The starting design was a helical minibinder of 91 residues, which laid its first and fourth helices against peptidoglycan-binding domain 1 protein from Cyanophyceae.

Target sequence: MTAFSETFVKLPERSIKLRASGELELGDFGFSVQKLQEHLIRLGFYDGPIDGYLSPETAVSLRQAQAYLRLQVTGCCDAMTWQTLRQIGLKRA

Starting binder: SRADEIRRQVEVLMNGLELSPEERAEVRRKAEEILRRKAGGGDVSIAQAILILLPIFKEVQKAIGDDREKQEKLERAMIGDLAVMLEEASQ

Computed backbone of the complex, before any changes:
Amino acid sequence: MTAFSETFVKLPERSIKLRASGELELGDFGFSVQKLQEHLIRLGFYDGPIDGYLSPETAVSLRQAQAYLRLQVTGCCDAMTWQTLRQIGLKRA
Amino acid sequence: SRADEIRRQVEVLMNGLELSPEERAEVRRKAEEILRRKAGGGDVSIAQAILILLPIFKEVQKAIGDDREKQEKLERAMIGDLAVMLEEASQ
């Protein structure tokens, strides 16, 4: 494994896969998870905090949203889930 | 403002990585220095925000040191955050 110093400034292979590897799963955190939680609140499936932590509660809400949107119910915010959520979110509340 | 959004992103990162109060203080100090230098008082586009976040991510990486588990968590968070921001920039 390449040293950590290469991870941030030099991410050639990971940079190429950035769009495809933006998937979120249980235990992930960050601004991306906050955006996911905002989507789930707007759809009415999540009423917890927008804390940027993909908790079991967020994952349950994500599975409910996936079922509603006729996506594969994975509990992971994969590329298709992101794409679908973003299309709905472009209308803005 | 986009600068405030960047500050929020940094706080979420530090919370998820469970940084100590001293580590958080150092990251905040460095992040504000980077924001002042690169953003000034004007609007910051999403593309500029990405360029500001990259050196801030490096400061977070330095704060967690050789903690392999936290380094992996940081990498996943960075990839997710950048993916979301790049997608927003394409809109």
């Amino acid at each position: 494994m390449t040293a950590f110093s290469e991870t941030f400034v030099k991410l050639p292979e990971r940079s190429i896969k950035l769009r495809a590897s933006g998937e979120l799963e249980l235990g992930d955190f960050g601004f991306s998870v906050q955006k996911l939680q905002e989507h789930l609140i707007r759809l009415g499936f999540y009423d917890g905090p927008i804390d940027g932590y993909l908790s079991p509660e967020t994952a349950v809400s994500l599975r409910q949203a996936q079922a509603y949107l006729r996506l594969q119910v994975t509990g992971c915010c994969d590329a298709m889930t992101w794409q679908t959520l973003r299309q709905i979110g472009l209308k803005r509340a | 403002s986009r600068a405030d959004e960047i500050r929020r992103q940094v706080e979420v990162l530090m919370n998820g990585l469970e940084l100590s109060p001293e580590e958080r203080a150092e990251v905040r100090r460095k992040a504000e220095e980077i924001l002042r230098r690169k953003a000034g008082g004007g609007d910051v586009s999403i593309a500029q925000a990405i360029l500001i976040l990259l050196p801030i991510f490096k400061e977070v990486q330095k704060a967690i040191g050789d903690d392999r588990e936290k380094q992996e968590k940081l990498e996943r968070a960075m990839i997710g955050d950048l993916a979301v921001m790049l997608e927003e920039a394409s809109q």

The two helices met the target's Phe29–Gly30 loop and the helix beginning at Phe31, with helix 4 also reaching Leu18, Glu25, Asp28, Trp82 and Arg86. Nothing here was measured: the structures were computed, and each outcome was predicted by scoring a modeled interface. Each mutant was made from, and compared with, the best design so far, called the template.

## Glu75→Asp + Asp81→Glu

The binder mutant Glu75→Asp + Asp81→Glu scored far below the template. On helix 4, Glu75 had no regular partner, whereas Asp81 hydrogen-bonded to the target's Ser32 and to the backbone of Phe31 and Ser32. Aspartate suits the exposed amides at the start of a helix, and the longer glutamate may have overshot them. The mutant could not be placed reliably, however, and neither swap was tested alone.

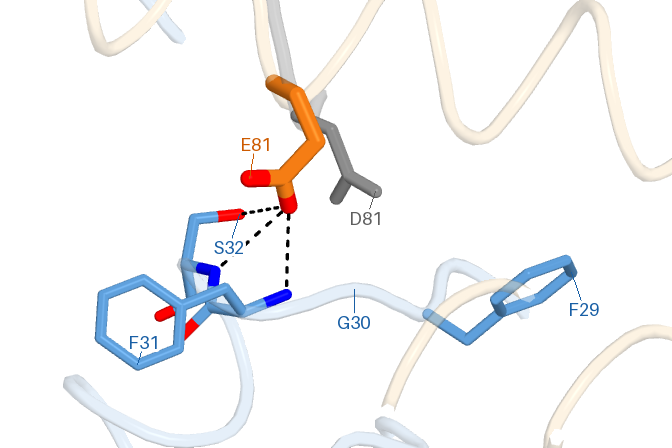
Asp81→Glu beside target Phe29 to Ser32, with the old side chain gray, the new one orange and the target's residues blue. The close-ups each come from a single predicted structure, whose polar contacts are dashed; the description keeps to bonds found in a majority of the models.

## Leu17→Phe + Gln61→Arg

Leu17→Phe + Gln61→Arg was predicted to impair binding. Leu17, on helix 1, had rested against the target's Phe29, while Gln61, on helix 3, made no lasting contact. A second ring may have crowded Phe29, but the binding mode was uncertain and the arginine could have contributed.

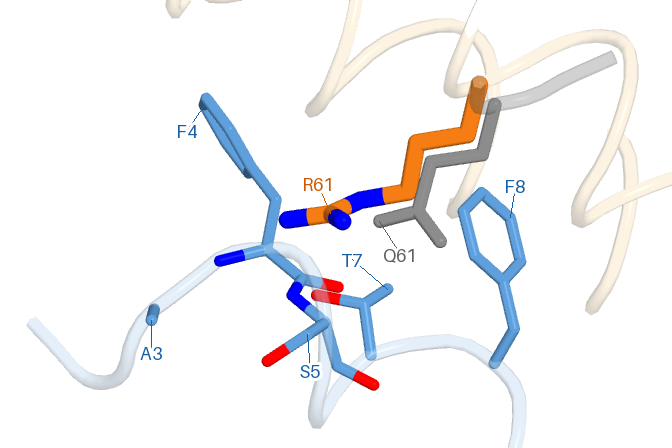
Gln61→Arg, overlaid on the template's pose, near target Phe4, Ser5, Thr7 and Phe8.

## Gln9→Glu + Glu75→Thr

By the score, Gln9→Glu + Glu75→Thr was inferior. Position 9, on helix 1, kept its contact with the target's Phe31 and added Gly30, and position 75 stayed free. Yet the binder shifted, and its Asp81 lost both its packing against Gly30 and its hydrogen bonding to Ser32. That indirect loss plausibly explained the decline.

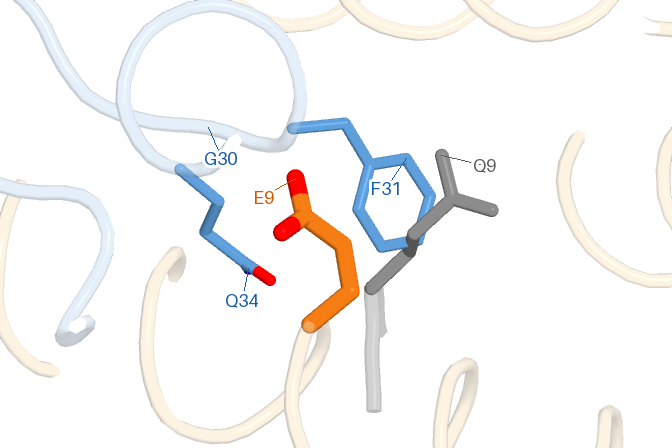
Gln9→Glu with target Gly30, Phe31 and Gln34.

## Leu17→Arg

Leu17→Arg was predicted to impair binding severely. The leucine had offered a nonpolar surface to the target's Phe29, and with arginine no dependable pose emerged. Together with the earlier phenylalanine mutant, this suggested a preference for a medium-sized aliphatic side chain.

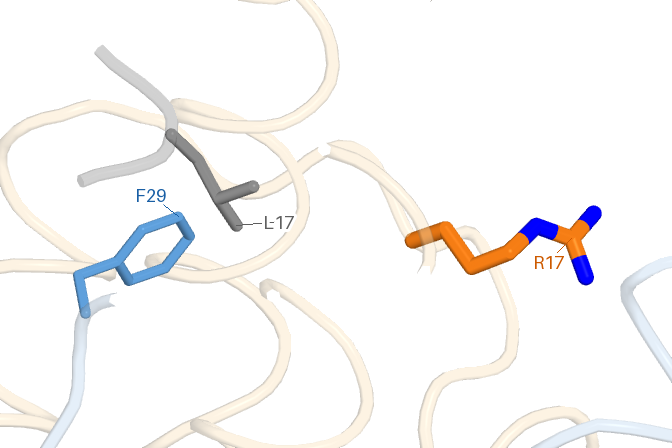
Leu17→Arg, superimposed on the template's pose, beside target Phe29.

## Ile79→Leu

Ile79→Leu scored about level with the template. The isoleucine, on helix 4, had leaned on the target's Leu18; in a shifted pose, leucine only grazed Ser21 and Gly22. The Leu18 contact therefore seemed dispensable, though isoleucine was retained.

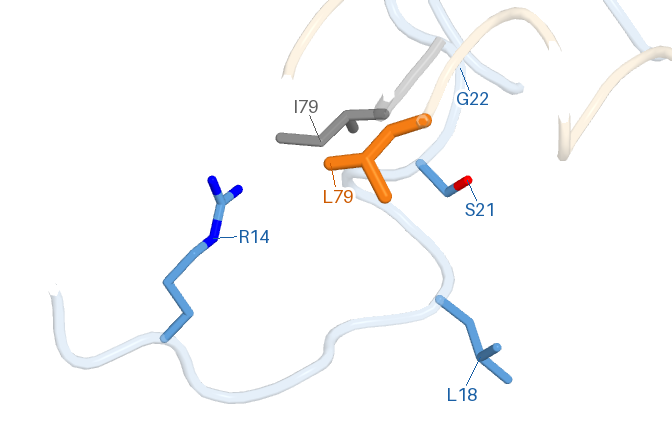
Ile79→Leu among target Arg14, Leu18, Ser21 and Gly22.

## Glu75→Ile + Asp81→Asn

The mutant Glu75→Ile + Asp81→Asn scored below the template, and its placement was unresolved. Asparagine kept roughly the shape of aspartate but lacked its charge, probably making it a poorer partner for the target's backbone at Phe31 and Ser32. An effect from the previously unengaged position 75 could not be excluded.

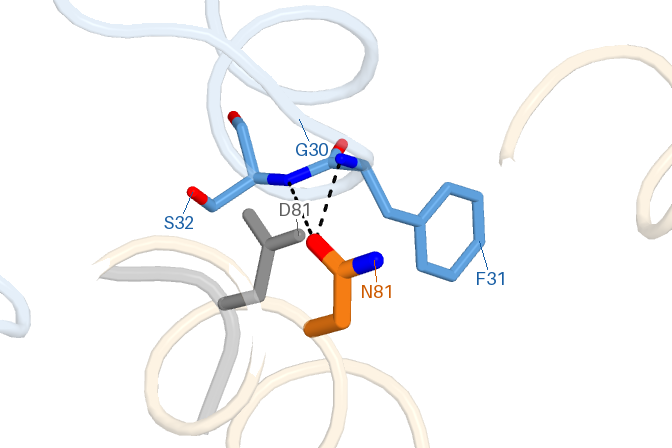
Asp81→Asn with target Gly30, Phe31 and Ser32.

## Arg76→Thr

Arg76→Thr was inferior by the score. From helix 4, the arginine had formed salt bridges with the target's Glu25 and Asp28. The mutant gave no trustworthy pose, but short, neutral threonine presumably left that acidic patch without a countercharge.

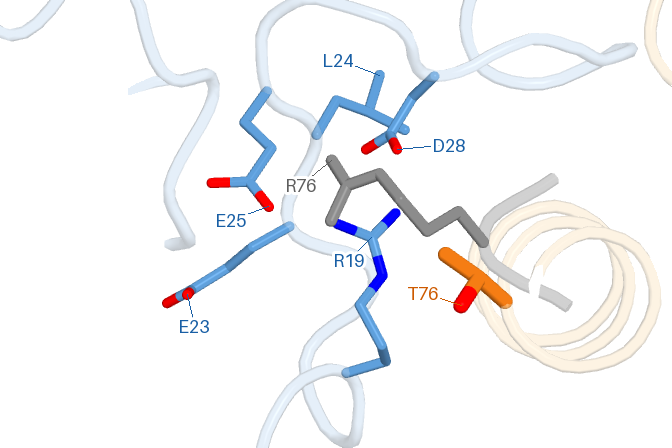
Arg76→Thr near target Glu23, Glu25 and Asp28.

## Arg68→Pro

Arg68→Pro left predicted binding essentially unchanged and was not kept. Neither residue engaged the target consistently. Proline usually disrupts helices, but its position early in helix 4 may have made it tolerable.

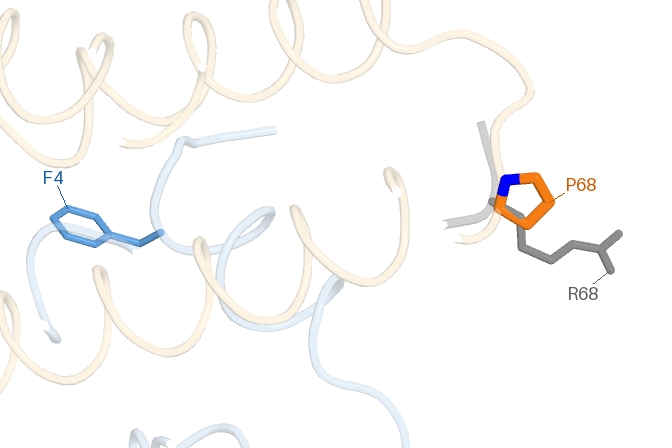
Arg68→Pro with target Phe4.

## Glu75→Gln

With Glu75→Gln, the score hardly moved, and the template stood. The pose shifted, but neither side chain had a regular target partner. This hinted that the other swaps mattered more in the earlier pairs involving position 75, although those had put different residues here.

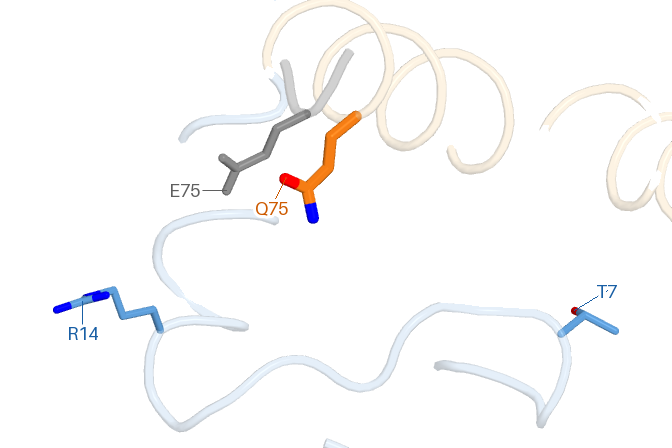
Glu75→Gln near target Thr7 and Arg14.

## Ala77→Phe + Ala83→Arg

Ala77→Phe + Ala83→Arg scored far below the template. On helix 4, Ala77 had sat against the target's Phe29, and Ala83 had just brushed Gly22. Either large replacement could have pushed the helix away, and without a credible pose their effects could not be separated.

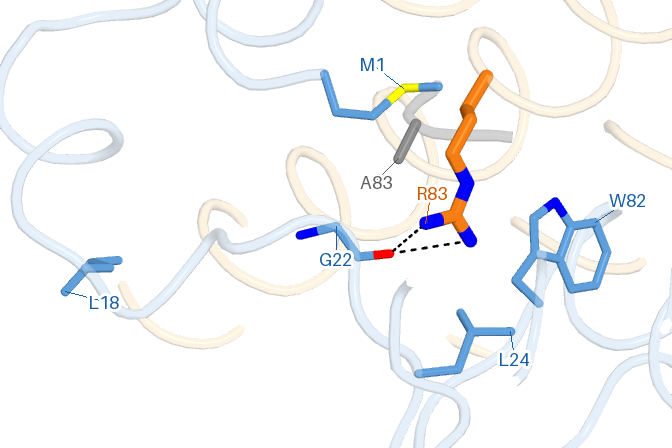
Ala83→Arg among target Leu18, Gly22, Leu24 and Trp82.

## Ala77→Gln

The single swap Ala77→Gln was markedly inferior by the score, and it did not settle into a clear binding mode. The space beside the target's Phe29 apparently accommodated a methyl group but not a longer, polar side chain. Crowding there would fit the preceding mutant too.

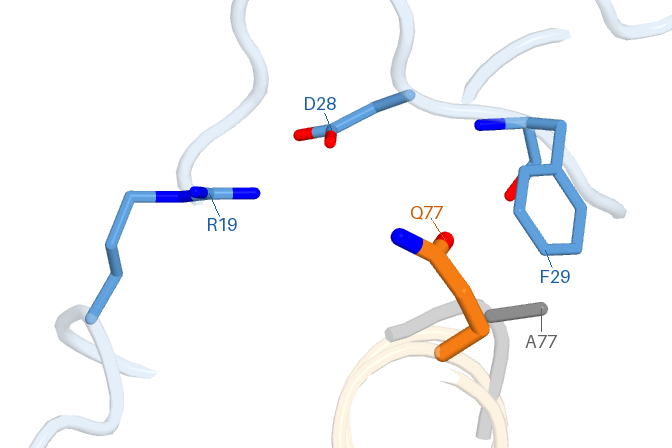
Ala77→Gln with target Arg19, Asp28 and Phe29.

## Glu87→Trp

Glu87→Trp scored far above the template and replaced it. Near the end of helix 4, both old and new side chains lay against the target's Arg86, so the contacts alone did not explain the gain. Glutamate had formed no salt bridge there, and the broad indole may have buried more surface or offered a cation–π interaction.

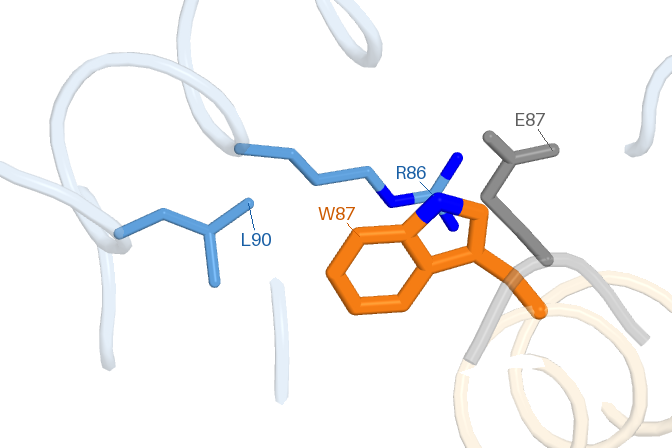
Glu87→Trp beside target Arg86 and Leu90.

## Ala83→Ile

On the Trp87 template, Ala83→Ile was predicted to impair binding. Alanine had skimmed the target's Ser21 and Gly22, whereas isoleucine pressed against Ala20 and Gly22. The binder moved, so that its Trp87 reached target Trp82 while its Lys58 left target Val9. The added bulk seemingly cost more in overall fit than the new contacts repaid.

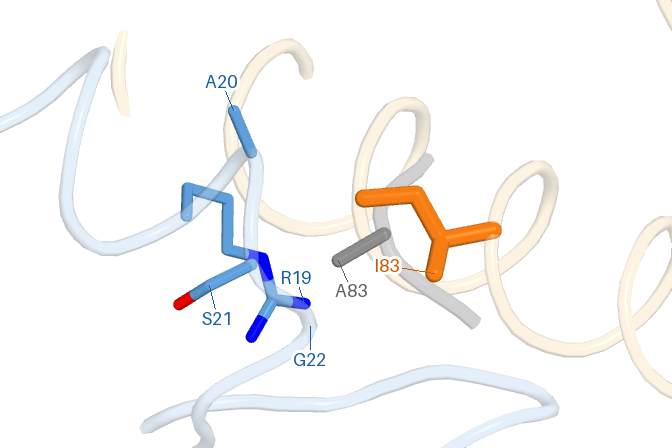
Ala83→Ile along target Arg19 to Gly22.

## Ala83→Thr

Ala83→Thr scored on a par with the template, so alanine stayed. Threonine turned a glancing contact with the target's Gly22 into a firmer one, again with a shift in pose. Being smaller than isoleucine, it was perhaps easier to fit beside this loop.

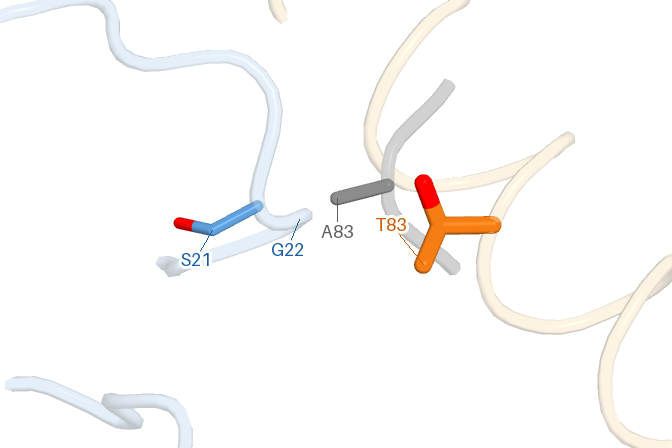
Ala83→Thr with target Ser21 and Gly22.

## Gly80→Asn

Gly80→Asn was superior by the score and was carried forward. The glycine, on helix 4, had made only faint contact with the target's Gly22 and Ser32. In an adjusted pose, asparagine lay against Leu24 and hydrogen-bonded to the Glu23 backbone, apparently filling a gap that glycine had left open.

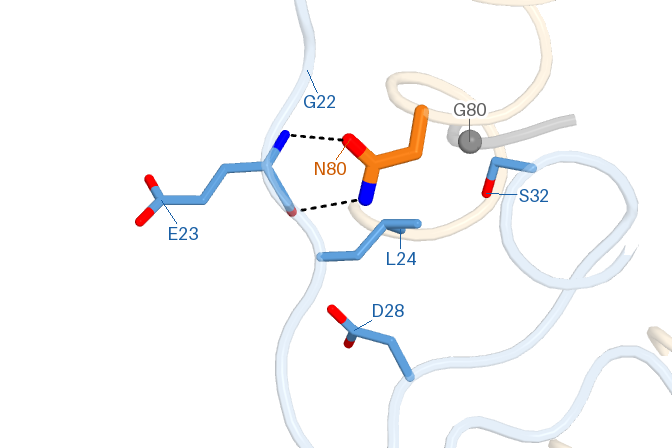
Gly80→Asn among target Gly22, Glu23, Leu24 and Ser32.

## Arg76→Lys + Glu88→Met

Arg76→Lys + Glu88→Met was predicted to improve binding, and both swaps joined the template. Lysine preserved the salt bridges to the target's Glu25 and Asp28, packed against Asp28 instead of Glu25, and hydrogen-bonded to the Glu23 backbone, which binder Asn80 no longer did. Late in helix 4, Met88 kept the glutamate's contact with target Phe31 and traded a salt bridge to Lys35 for packing against it. Either swap, or both, could have supplied the gain.

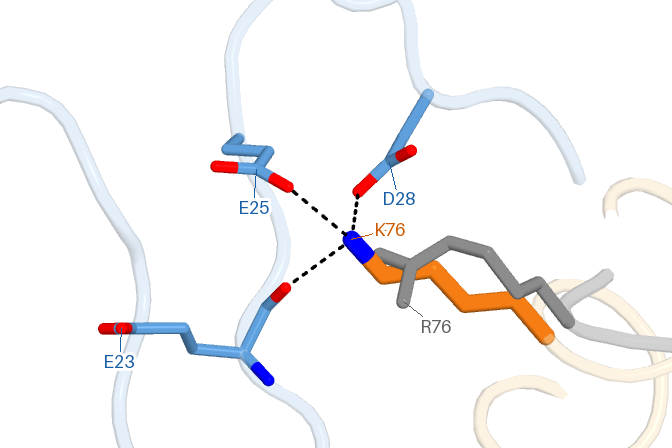
Arg76→Lys with target Glu23, Glu25 and Asp28.

## Gly16→Phe + Asn80→Phe

Gly16→Phe + Asn80→Phe scored far below the template and could not be positioned with confidence. Gly16, on helix 1, had lightly touched the target's Phe29, and Asn80 had rested on Leu24. One or both rings were probably too large for the space available.

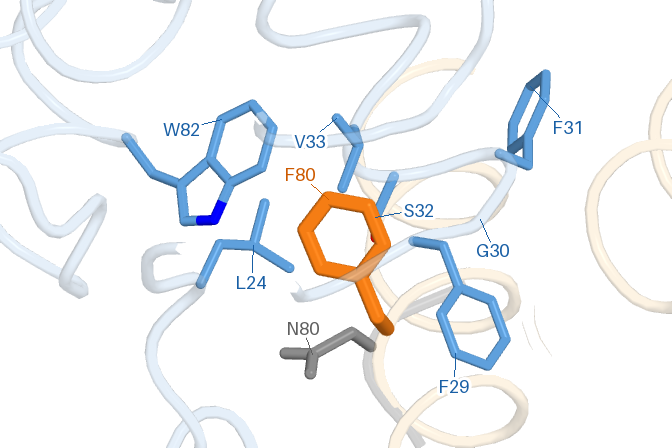
Asn80→Phe, overlaid on the template's pose, among target Leu24, Phe29, Ser32 and Trp82.

## What the target wanted

The best design carried Arg76→Lys + Gly80→Asn + Glu87→Trp + Glu88→Met. It scored far above the start, with a confidently predicted interface.

Final binder: SRADEIRRQVEVLMNGLELSPEERAEVRRKAEEILRRKAGGGDVSIAQAILILLPIFKEVQKAIGDDREKQEKLEKAMINDLAVMLWMASQ

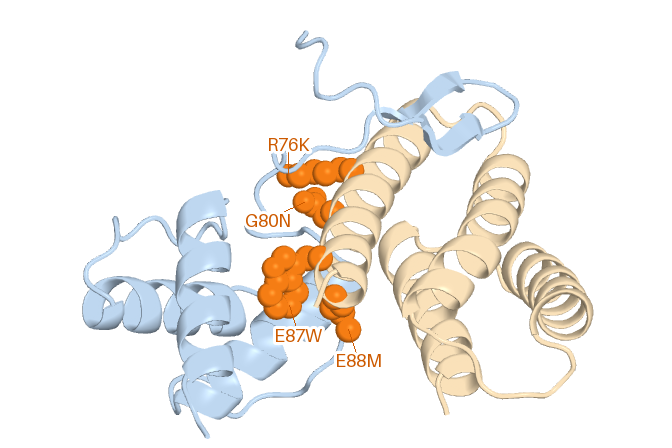
The final complex, with the target pale blue, the binder pale orange and the side chains that differ from the start as orange spheres.

The predictions favored close, largely nonpolar packing around the target's Phe29 and Phe31. Binder Leu13, Leu17 and a small Ala77 met the first ring, and Val84, Met85 and Met88 met the second, although positions 13, 84 and 85 were never varied. For polar contacts, they favored aspartate at binder position 81, facing the target's Phe31 backbone and Ser32, and a long, positive side chain at 76, facing Glu25 and Asp28. The clearest single gains came from tryptophan at 87, against target Arg86, and a modestly sized asparagine at 80, against target Leu24.

The models argued against arginine at binder position 17, threonine at 76, and bulk at 77 or 83. Less firmly, because the evidence came from paired swaps, they also disfavored replacing Asp81, placing glutamate at 9, or adding phenylalanine at 16, 17 or 80.